Designing an antibody Fv against poly(3-hydroxybutyrate) depolymerase

The target was a Rhodocyclales poly(3-hydroxybutyrate) depolymerase, possibly a single domain of it: MSDIVITRKHTLGLRKARAAAERVAADLQARFDLVYTWSDSNSLVFDRPGVAGQLALARHEVALTVRLGLFYRPFRAALEDEIHAYFDREFAG

The starting antibody Fv, numbered sequentially along each chain, was: VH: QVQLQESGPGLVAPSQSLSITCTVSGFPLALYRINWVRQPPGKGLEWLGMIRVDGSSRYNSALKSRLSISKDNSKSQVFLKMNSLHTDDTARYYCARQSFFALTYWGQGTTLTVSS VL: DIVLTQSPASLSASVGETVTITCRASGNINKRLAWYQQKQGKSPQLLVYYASYLMDGVPSRFSGSGSGTQYSLKINSLQPDDFGSYYCQHSNGNSTTFGGGTKLEIK

Predicted complex (target, then binder):
């Protein structure tokens, strides 16, 4: 179902994790037009034509899923690598 | 259906300013980056700049001092301004929608002639 | 800033021939390269994106290839409708640049 699935442990706690998640989302919006909104205090939704996703926060874990329409599928590996890099930077503790 | 259409003054004197409007339809402007590209007669394509979904802009470094790009999402319009025109600015001006790293839809372009 | 060097600048060919146009980047662009066709008097149209993926509706006689700094557009069995100008393009998401173009003319 999802084209990208990433789960990472973190030790930030929820307040710092929310700030880190918003920095990741802002970078994805700037580079890939992944417009985001907070759907609740611990979940971000990315929803635009051809790309949909969700970032969910728990106290010790962050999870991201992304689904790509046909035009965007060739970019899956590149996008996944960039998301891993953003997570490495922001959720490393 | 996705459409972009440029409109501008056609003929402008040197040292004056250019204003071109890109009107879009068939997609929500708030969700896509829009680029400006020009083409002098018989020459190649030159990127001028783009406006992001959040309204921030980026410009060709060689032209940055003379360019301004803005938009109005409620009107589905993107605006290009260029100051201090030279005859070298004579070109066809295009707006184009970006998807990731490619310009997927282009307007028909509008011709600007800079002549005294 | 990435500079794209496109060659040849012009090319004459007959219907039915196969031609190759090249685009060299000044640094690694990781396949973030697209090809556009521009027919006389018309707007550019996207043919190939991410180096090798054809836009819907583009004939399969067009193909893109390459990685790193070296990229090519190949047109097999040229048709009359294929004559015009071709441009390569790179974007890193913040800025965009074009190659100088290749004018493909009927011999």
């Amino acid at each position: 179902m999802s084209d990208i699935v990433i789960t990472r442990k973190h030790t930030l706690g929820l307040r710092k994790a929310r700030a880190a998640a918003e920095r990741v989302a802002a970078d994805l919006q700037a580079r890939f037009d992944l417009v985001y909104t907070w759907s609740d205090s611990n979940s971000l939704v990315f929803d635009r034509p051809g790309v949909a996703g969700q970032l969910a926060l728990a106290r010790h874990e962050v999870a991201l899923t992304v689904r790509l329409g046909l035009f965007y599928r060739p970019f899956r590996a590149a996008l996944e690598d960039e998301i891993h890099a953003y997570f490495d930077r922001e959720f490393a503790g | 259906q996705v459409q972009l259409q440029e409109s501008g003054p056609g003929l402008v004197a040197p040292s004056q300013s250019l204003s071109i409007t890109c009107t879009v339809s068939g997609f929500p402007l708030a969700l896509y980056r829009i680029n400006w590209v020009r083409q002098p007669p018989g020459k190649g394509l030159e990127w001028l700049g783009m406006i992001r979904v959040d309204g921030s802009s980026r410009y060709n470094s060689a032209l940055k001092s003379r360019l301004s790009i803005s938009k109005d999402n409620s009107k589905s319009q993107v605006f290009l301004k260029m100051n201090s025109l030279h005859t070298d600015d004579t070109a066809r001006y295009y707006c184009a929608r970006q998807s990731f790293f490619a310009l997927t839809y282009w307007g028909q372009g509008t011709t600007l002639t800079v002549s005294s | 800033d990435i500079v794209l060097t496109q060659s040849p600048a012009s090319l004459s060919a007959s219907v039915g021939e196969t031609v190759t146009i090249t685009c060299r980047a000044s640094g690694n662009i990781n396949k973030r390269l697209a090809w556009y066709q521009q027919k006389q008097g018309k707007s550019p149209q996207l043919l190939v994106y991410y180096a090798s993926y054809l836009m819907d509706g583009v004939p399969s006689r067009f193909s893109g290839s390459g990685s790193g700094t070296q990229y090519s557009l190949k047109i097999n069995s040229l048709q009359p409708d294929d004559f015009g100008s071709y441009y390569c393009q790179h974007s890193n998401g913040n800025s965009t640049t074009f190659g100088g173009g290749t004018k493909l003319e009927i011999k």

The target site combined a hydrophobic patch around F32, F71, Y72, P74 and F75 with a charged rim of R31, D33, R48 and E82. Heavy-chain F100 and F101 and light-chain Y49 and Y50 covered the patch, while heavy-chain R33 paired with target D33. None of these antibodies was made or assayed, so every structure and binding effect is a prediction.

Each design was built on the working design, the best so far, and compared with it. Mutations carried forward only when a design took over that role.

We begin with heavy-chain Y32F, in CDR-H1, which came out far behind in the prediction. The tyrosine had only grazed target R48 and P49, and with phenylalanine the antibody could not be placed reliably. Such light contact did not explain why removing a hydroxyl cost so much.

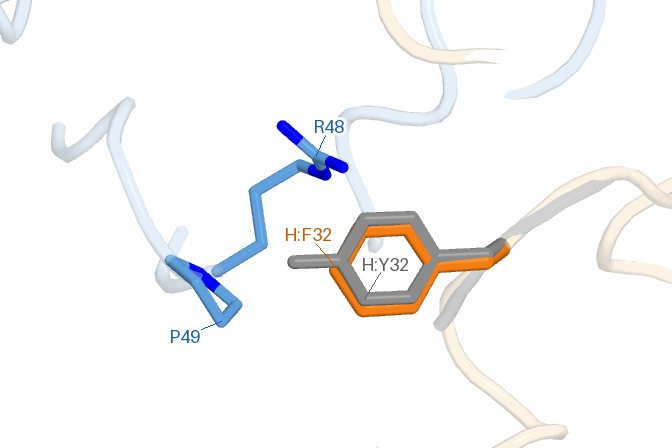
Heavy-chain Y32F is overlaid on the earlier pose near target R48 and P49, with the old side chain gray, the new one orange and target residues blue. Here and below, any dashes link polar atoms that lie close in one sampled model; the text follows the consensus of the predictions, so the two can differ.

Heavy-chain Q98R and T104W with light-chain Y50I gave a large predicted loss. Heavy-chain Q98 had brushed target D33, heavy-chain T104 had rested against target F71, and light-chain Y50 had covered target P74 and F75. No dependable pose remained. Crowding in CDR-H3 or the missing aromatic ring in CDR-L2 could each have contributed.

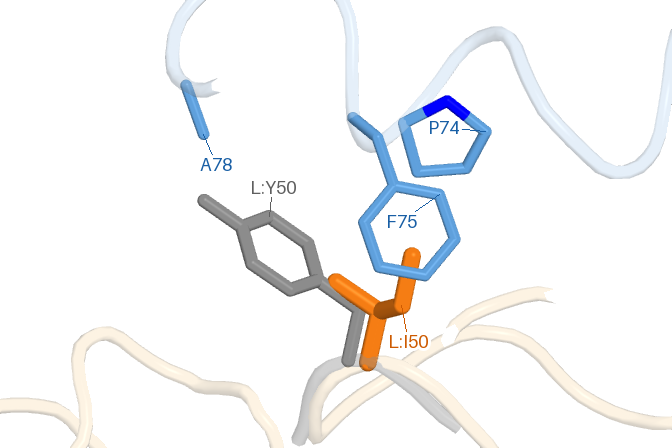
Light-chain Y50I is overlaid on the earlier pose beside target P74, F75 and A78.

Heavy-chain R33Y with light-chain Y49F was predicted to bind much more weakly. The CDR-H1 arginine had formed a salt bridge with target D33 and a hydrogen bond to the target R31 backbone. The framework tyrosine had hydrogen-bonded to the target F71 backbone. Removing the charge and the hydroxyl together may explain why the pose became uncertain.

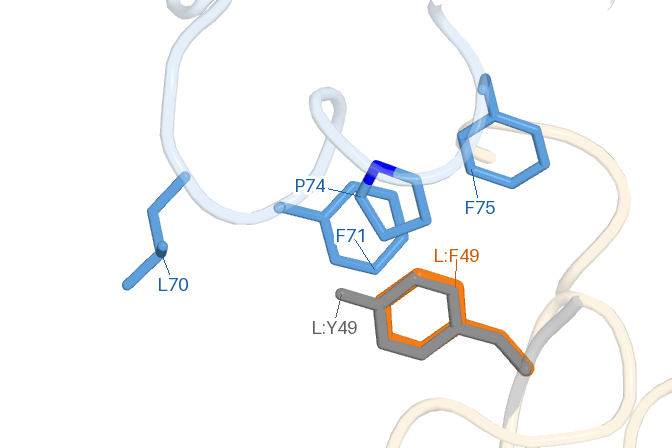
Light-chain Y49F is overlaid on the earlier pose among target L70, F71, P74 and F75.

Heavy-chain L31N with light-chain Y50K came out ahead in the prediction and became the working design. In CDR-H1, leucine had leaned on target V35 and P49. Asparagine kept the P49 contact and added backbone hydrogen bonds with target R48 and Y72. Light-chain residue 50 left target P74 and F75 for A78 and a salt bridge with E82. The pose shifted, bringing heavy-chain Y32 against target F71 and Y72 as heavy-chain S99 ceased to lie against them. Neither mutation could be credited alone.

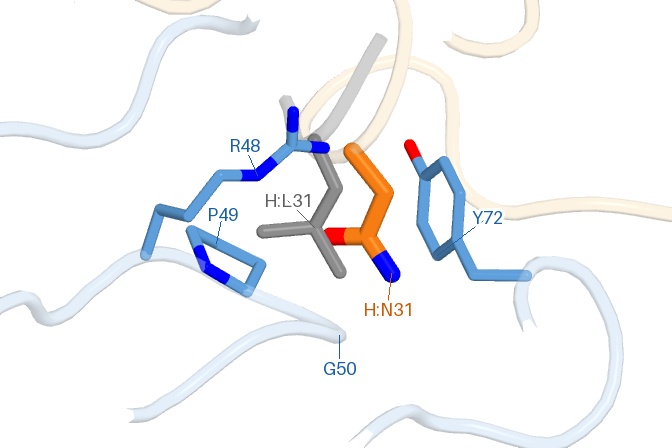
Heavy-chain L31N is shown near target R48, P49, G50 and Y72, with the old binder overlaid on the new pose.

Heavy-chain Y32F, tried on this background, gave a predicted gain and became the working design. Phenylalanine kept the tyrosine's contacts with target F71 and Y72, and heavy-chain F27 and P28 also reached target F71. Among these aromatic neighbours, a ring without a hydroxyl was probably easier to bury. The same mutation had fared badly when the residue sat at the rim.

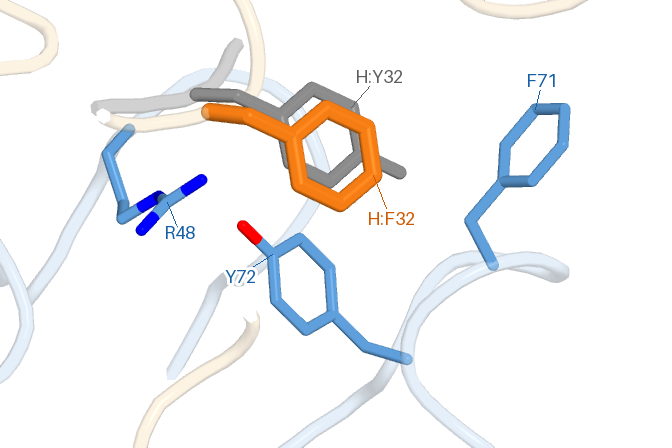
Heavy-chain Y32F is shown with target R48, F71 and Y72.

Heavy-chain A30Y with light-chain M55E and G93S scored far below the working design in the prediction. The original residues had only skimmed the target, at P49, at F75, and at A30 and R31, respectively. The new complex could not be modelled with confidence. Added bulk, a charge beside a hydrophobic patch or lost glycine flexibility were all possible causes, and the contacts did not decide among them.

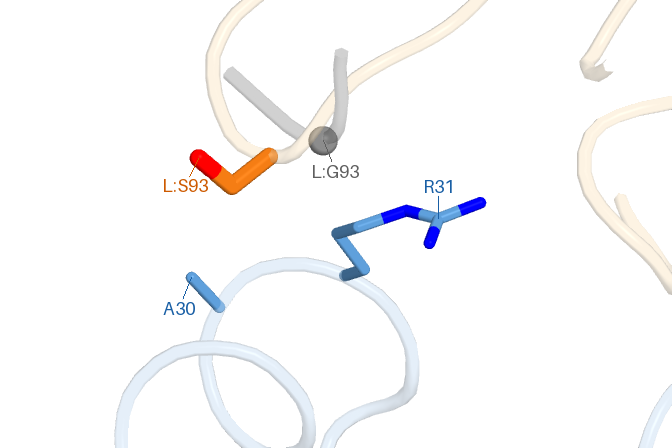
Light-chain G93S is overlaid on the earlier pose near target A30 and R31.

Heavy-chain V53N and F101H with light-chain N92Y were expected to hurt binding badly. The CDR-H2 valine had rested on target D33 and P49, the CDR-H3 phenylalanine had nestled among target F32, A78, L79 and E82, and the CDR-L3 asparagine had just reached target R31. No trustworthy pose emerged, perhaps because two hydrophobic contact residues had become more polar.

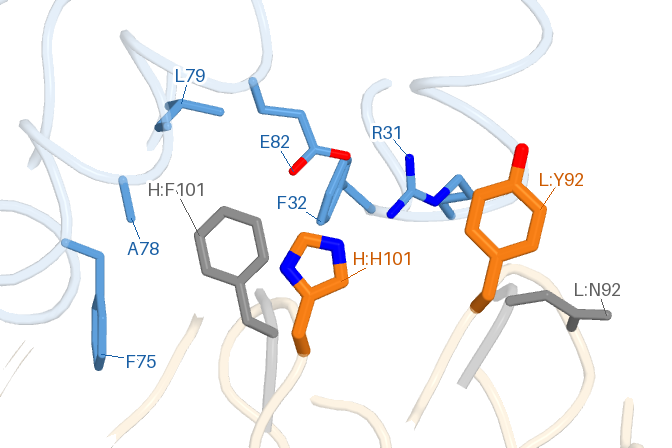
Heavy-chain F101H and light-chain N92Y are shown with target R31, F32, F75, A78, L79 and E82.

Heavy-chain F32W and R33K with light-chain Y53F brought a large predicted loss, and the binding mode became unclear. Tryptophan enlarged the ring that had met target F71 and Y72. Lysine kept the charge but lacked the branched tip with which arginine could hold both target D33 and the A30 backbone. In CDR-L2, phenylalanine could not repeat the tyrosine's hydrogen bond to target D81. Any of these might have mattered.

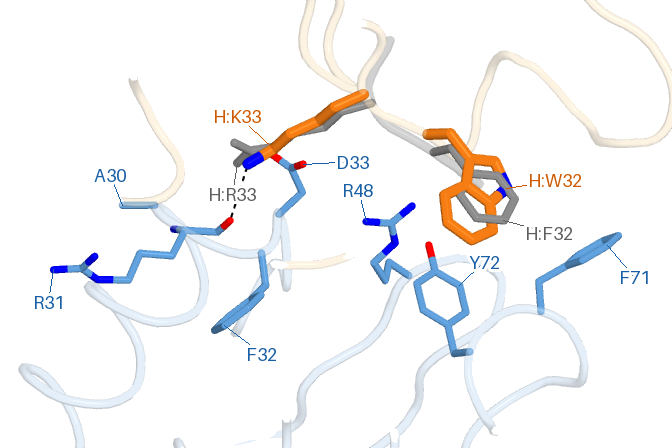
Heavy-chain R33K and F32W are shown with target A30, R31, F32, D33, R48, F71 and Y72.

Heavy-chain S99D, in CDR-H3, left predicted binding about level, and the serine stayed. Both side chains lay against target F75, and aspartate gained no charged partner. A little packing was lost elsewhere, including heavy-chain F100 against target L68. In this pose, the position seemed to tolerate a charge without profiting from it.

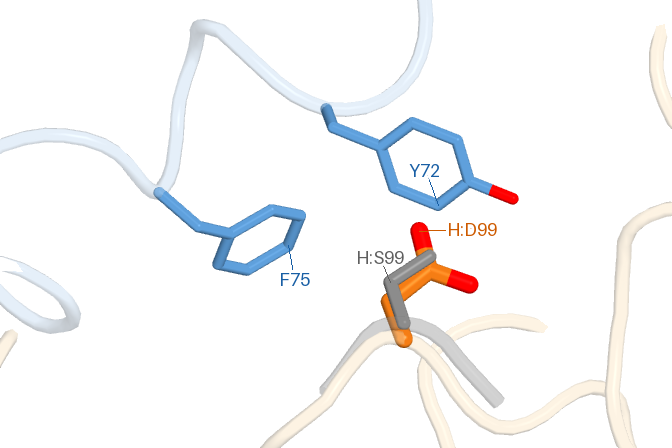
Heavy-chain S99D is shown with target Y72 and F75.

Heavy-chain N31Q and R33A with light-chain Y49R fell far behind in the prediction, leaving the antibody's placement unresolved. Glutamine lengthened the residue beside target R48, P49 and Y72. Alanine could not form the salt bridge to target D33, and the new arginine put a charge where tyrosine had covered target F75 and A78. The latter two looked chemically costly, though neither was tested alone.

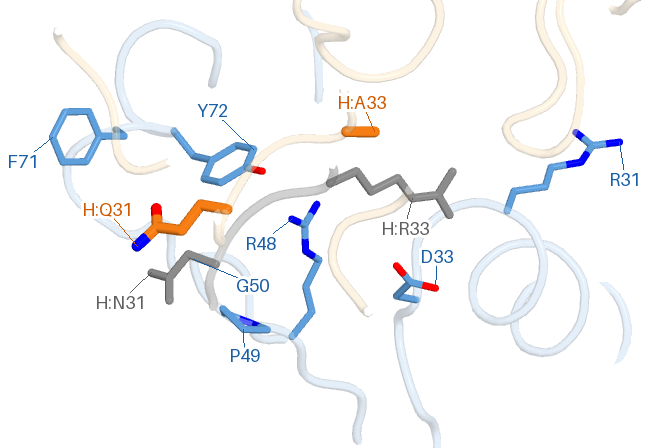
Heavy-chain N31Q and R33A are shown with target R31, D33, R48, P49, G50, F71 and Y72.

Light-chain R32Y, in CDR-L1, was predicted to bind far more weakly. Arginine had formed a salt bridge with target E82, while sitting near the like charges of target R31 and R89. Tyrosine removed that repulsion and hydrogen-bonded to target R31 and E82. However, the salt bridge was gone, heavy-chain F100 lost target V51 and L68, and heavy-chain V53 lost its backbone hydrogen bond to target D33. Those losses may have outweighed the local gains.

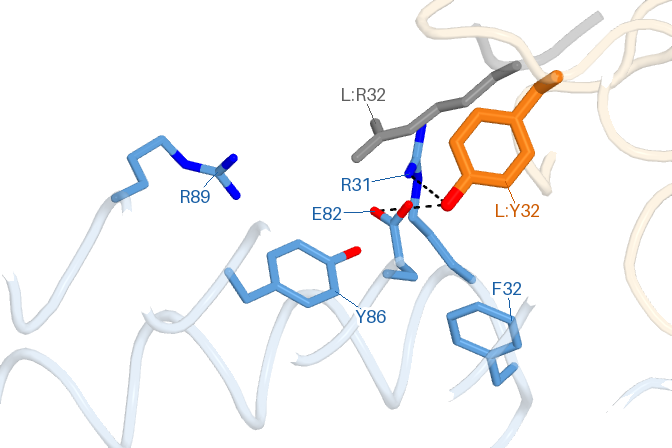
Light-chain R32Y is shown with target R31, F32, E82, Y86 and R89.

Heavy-chain A30T with light-chain R32Y and K50Y was predicted to bind more tightly and became the working design. The pose shifted again. Light-chain Y32 now lay against target F75 and hydrogen-bonded to E82, while the restored light-chain Y50 gave up lysine's salt bridge to cover target P74 and F75. Heavy-chain residue 30 moved from grazing target P49 to grazing V35, and heavy-chain F32 settled against target R48 and P49. Since R32Y alone had been a predicted loss, its effect apparently depended on one or both of the accompanying mutations.

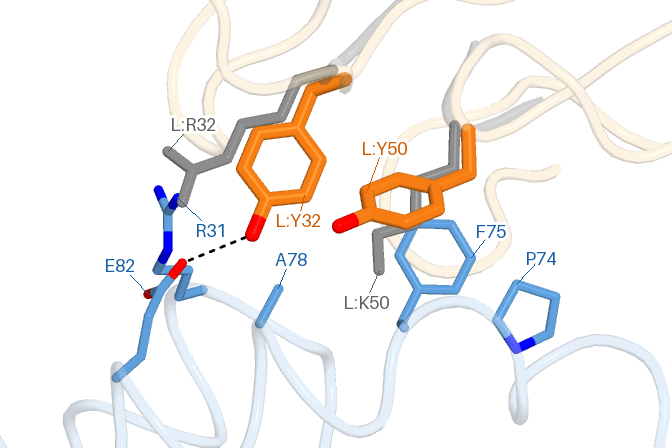
Light-chain R32Y and K50Y are shown with target R31, P74, F75, A78 and E82, with the old binder overlaid on the new pose.

Heavy-chain F101L with light-chain Y49L and N92D came out far behind in the prediction. Heavy-chain residue 101 kept target F32 but lost R31 and F75. Light-chain residue 49 kept target P74 and F75 but lost both its packing and its hydrogen bond with F71. Light-chain D92 preserved the backbone hydrogen bond to target R31. The leucines probably lacked the reach of the rings they replaced, and heavy-chain V53 also lost its grip on target Q29, D33 and V35.

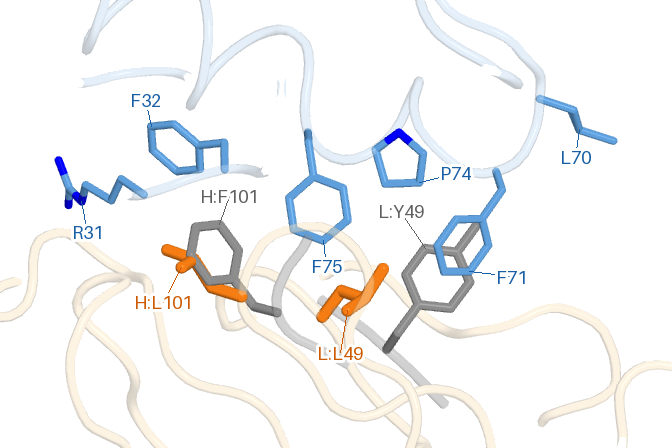
Light-chain Y49L and heavy-chain F101L are shown with target R31, F32, L70, F71, P74 and F75.

Light-chain Y49D and Y53H gave a predicted loss. Aspartate retained target F75 but gave up P74 and F71, including the hydrogen bond. Histidine kept the old contact with target P74 and added F75. A short, charged side chain at position 49 seemed a poor match for this hydrophobic surface, and heavy-chain S99 also lost its hydrogen bond to target Y72.

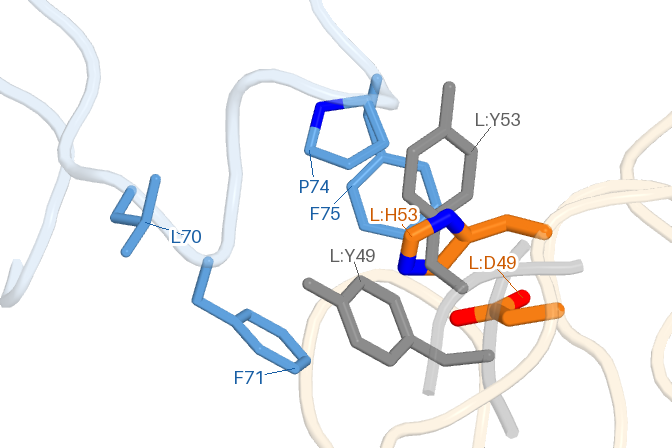
Light-chain Y49D and Y53H are shown with target L70, F71, P74 and F75.

Heavy-chain R33L and V53M were expected to hurt binding greatly. Leucine hardly reached target D33, whereas arginine had made the salt bridge and hydrogen-bonded to the target A30 and R31 backbone. Methionine kept target D33 but exchanged Q29 and V35 for R48. Heavy-chain R52 also lost its hydrogen bond to target A30, suggesting that this polar edge had loosened as a whole.

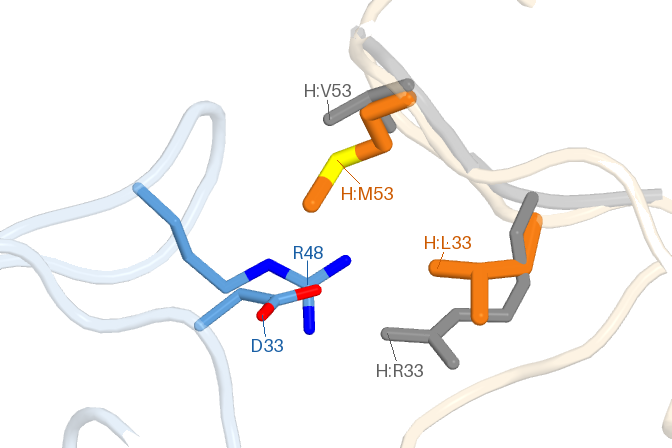
Heavy-chain V53M and R33L are shown with target D33 and R48, with the old binder overlaid on the new pose.

Heavy-chain D54S with light-chain Y49A produced a large predicted loss. In CDR-H2, aspartate and serine both merely brushed target Q29. Alanine, though, replaced the tyrosine's hydrogen bond and broad cover of target F71, P74 and F75 with a faint touch on F75. That made it the likelier cause, although the mutations were not separated.

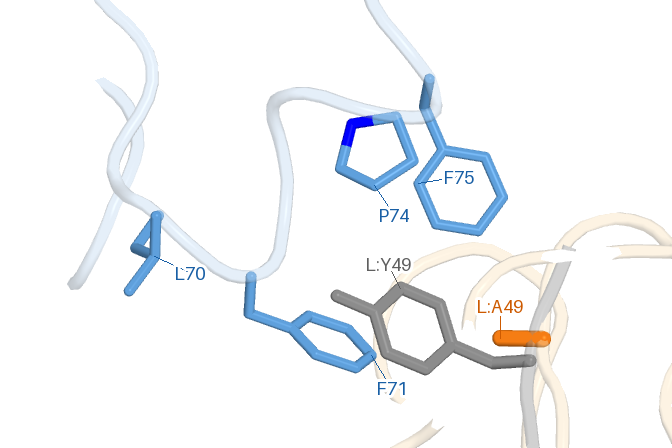
Light-chain Y49A is shown with target L70, F71, P74 and F75.

Heavy-chain F32Y with light-chain N92D made little difference to predicted binding and was not kept. Tyrosine touched target R48 and P49 more lightly than phenylalanine had, and just reached Y72. Aspartate retained the hydrogen bond to target R31, as might be expected for a bond involving the backbone. In this pose, the pair appeared to be tolerated.

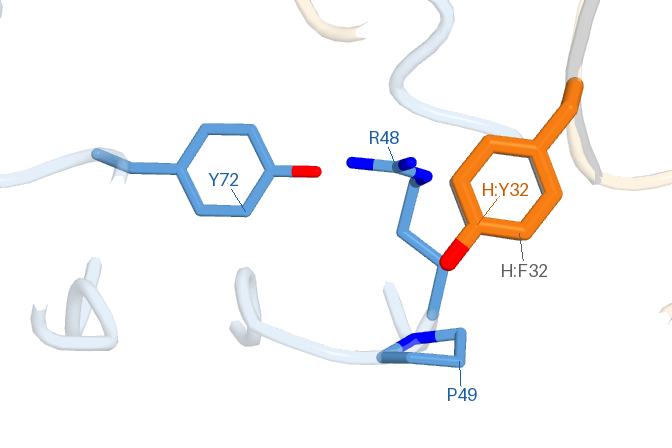
Heavy-chain F32Y is shown with target R48, P49 and Y72.

The best design overall carried heavy-chain A30T, L31N and Y32F and light-chain R32Y, with light-chain residue 50 back at tyrosine. It was predicted to bind far more tightly than the start, through a confidently modelled interface.

Its sequence was: VH: QVQLQESGPGLVAPSQSLSITCTVSGFPLTNFRINWVRQPPGKGLEWLGMIRVDGSSRYNSALKSRLSISKDNSKSQVFLKMNSLHTDDTARYYCARQSFFALTYWGQGTTLTVSS VL: DIVLTQSPASLSASVGETVTITCRASGNINKYLAWYQQKQGKSPQLLVYYASYLMDGVPSRFSGSGSGTQYSLKINSLQPDDFGSYYCQHSNGNSTTFGGGTKLEIK

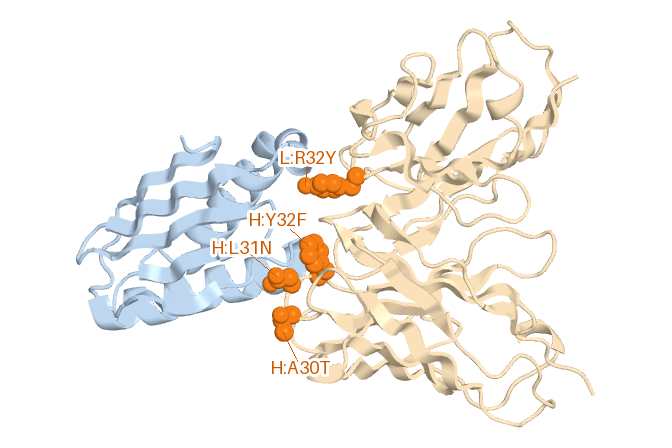
The whole final complex is shown with the target pale blue, the binder pale orange and side chains that differ from the start as orange spheres.

So what did this target want? The predictions favored aromatic rings over its hydrophobic patch: heavy-chain F100 and F101 against target F32 and F75, and light-chain Y49 and Y50 across target P74 and F75, with Y49 also hydrogen-bonding to the target F71 backbone. At the rim, they favored heavy-chain R33 opposite target D33, a compact hydrophobic heavy-chain V53 nearby, and heavy-chain N31 beside target R48 and P49.

Other preferences depended on context. Heavy-chain residue 32 favored phenylalanine when it lay against target F71 and Y72, but not in the starting pose. Light-chain Y32 suited target F75 and E82 in the company of light-chain Y50 and heavy-chain T30, yet was a predicted loss without them.

The predictions argued against shrinking the central rings, making them more polar, or replacing heavy-chain R33 or light-chain Y49. Every design that replaced either residue came out behind in the prediction, although each carried other mutations too.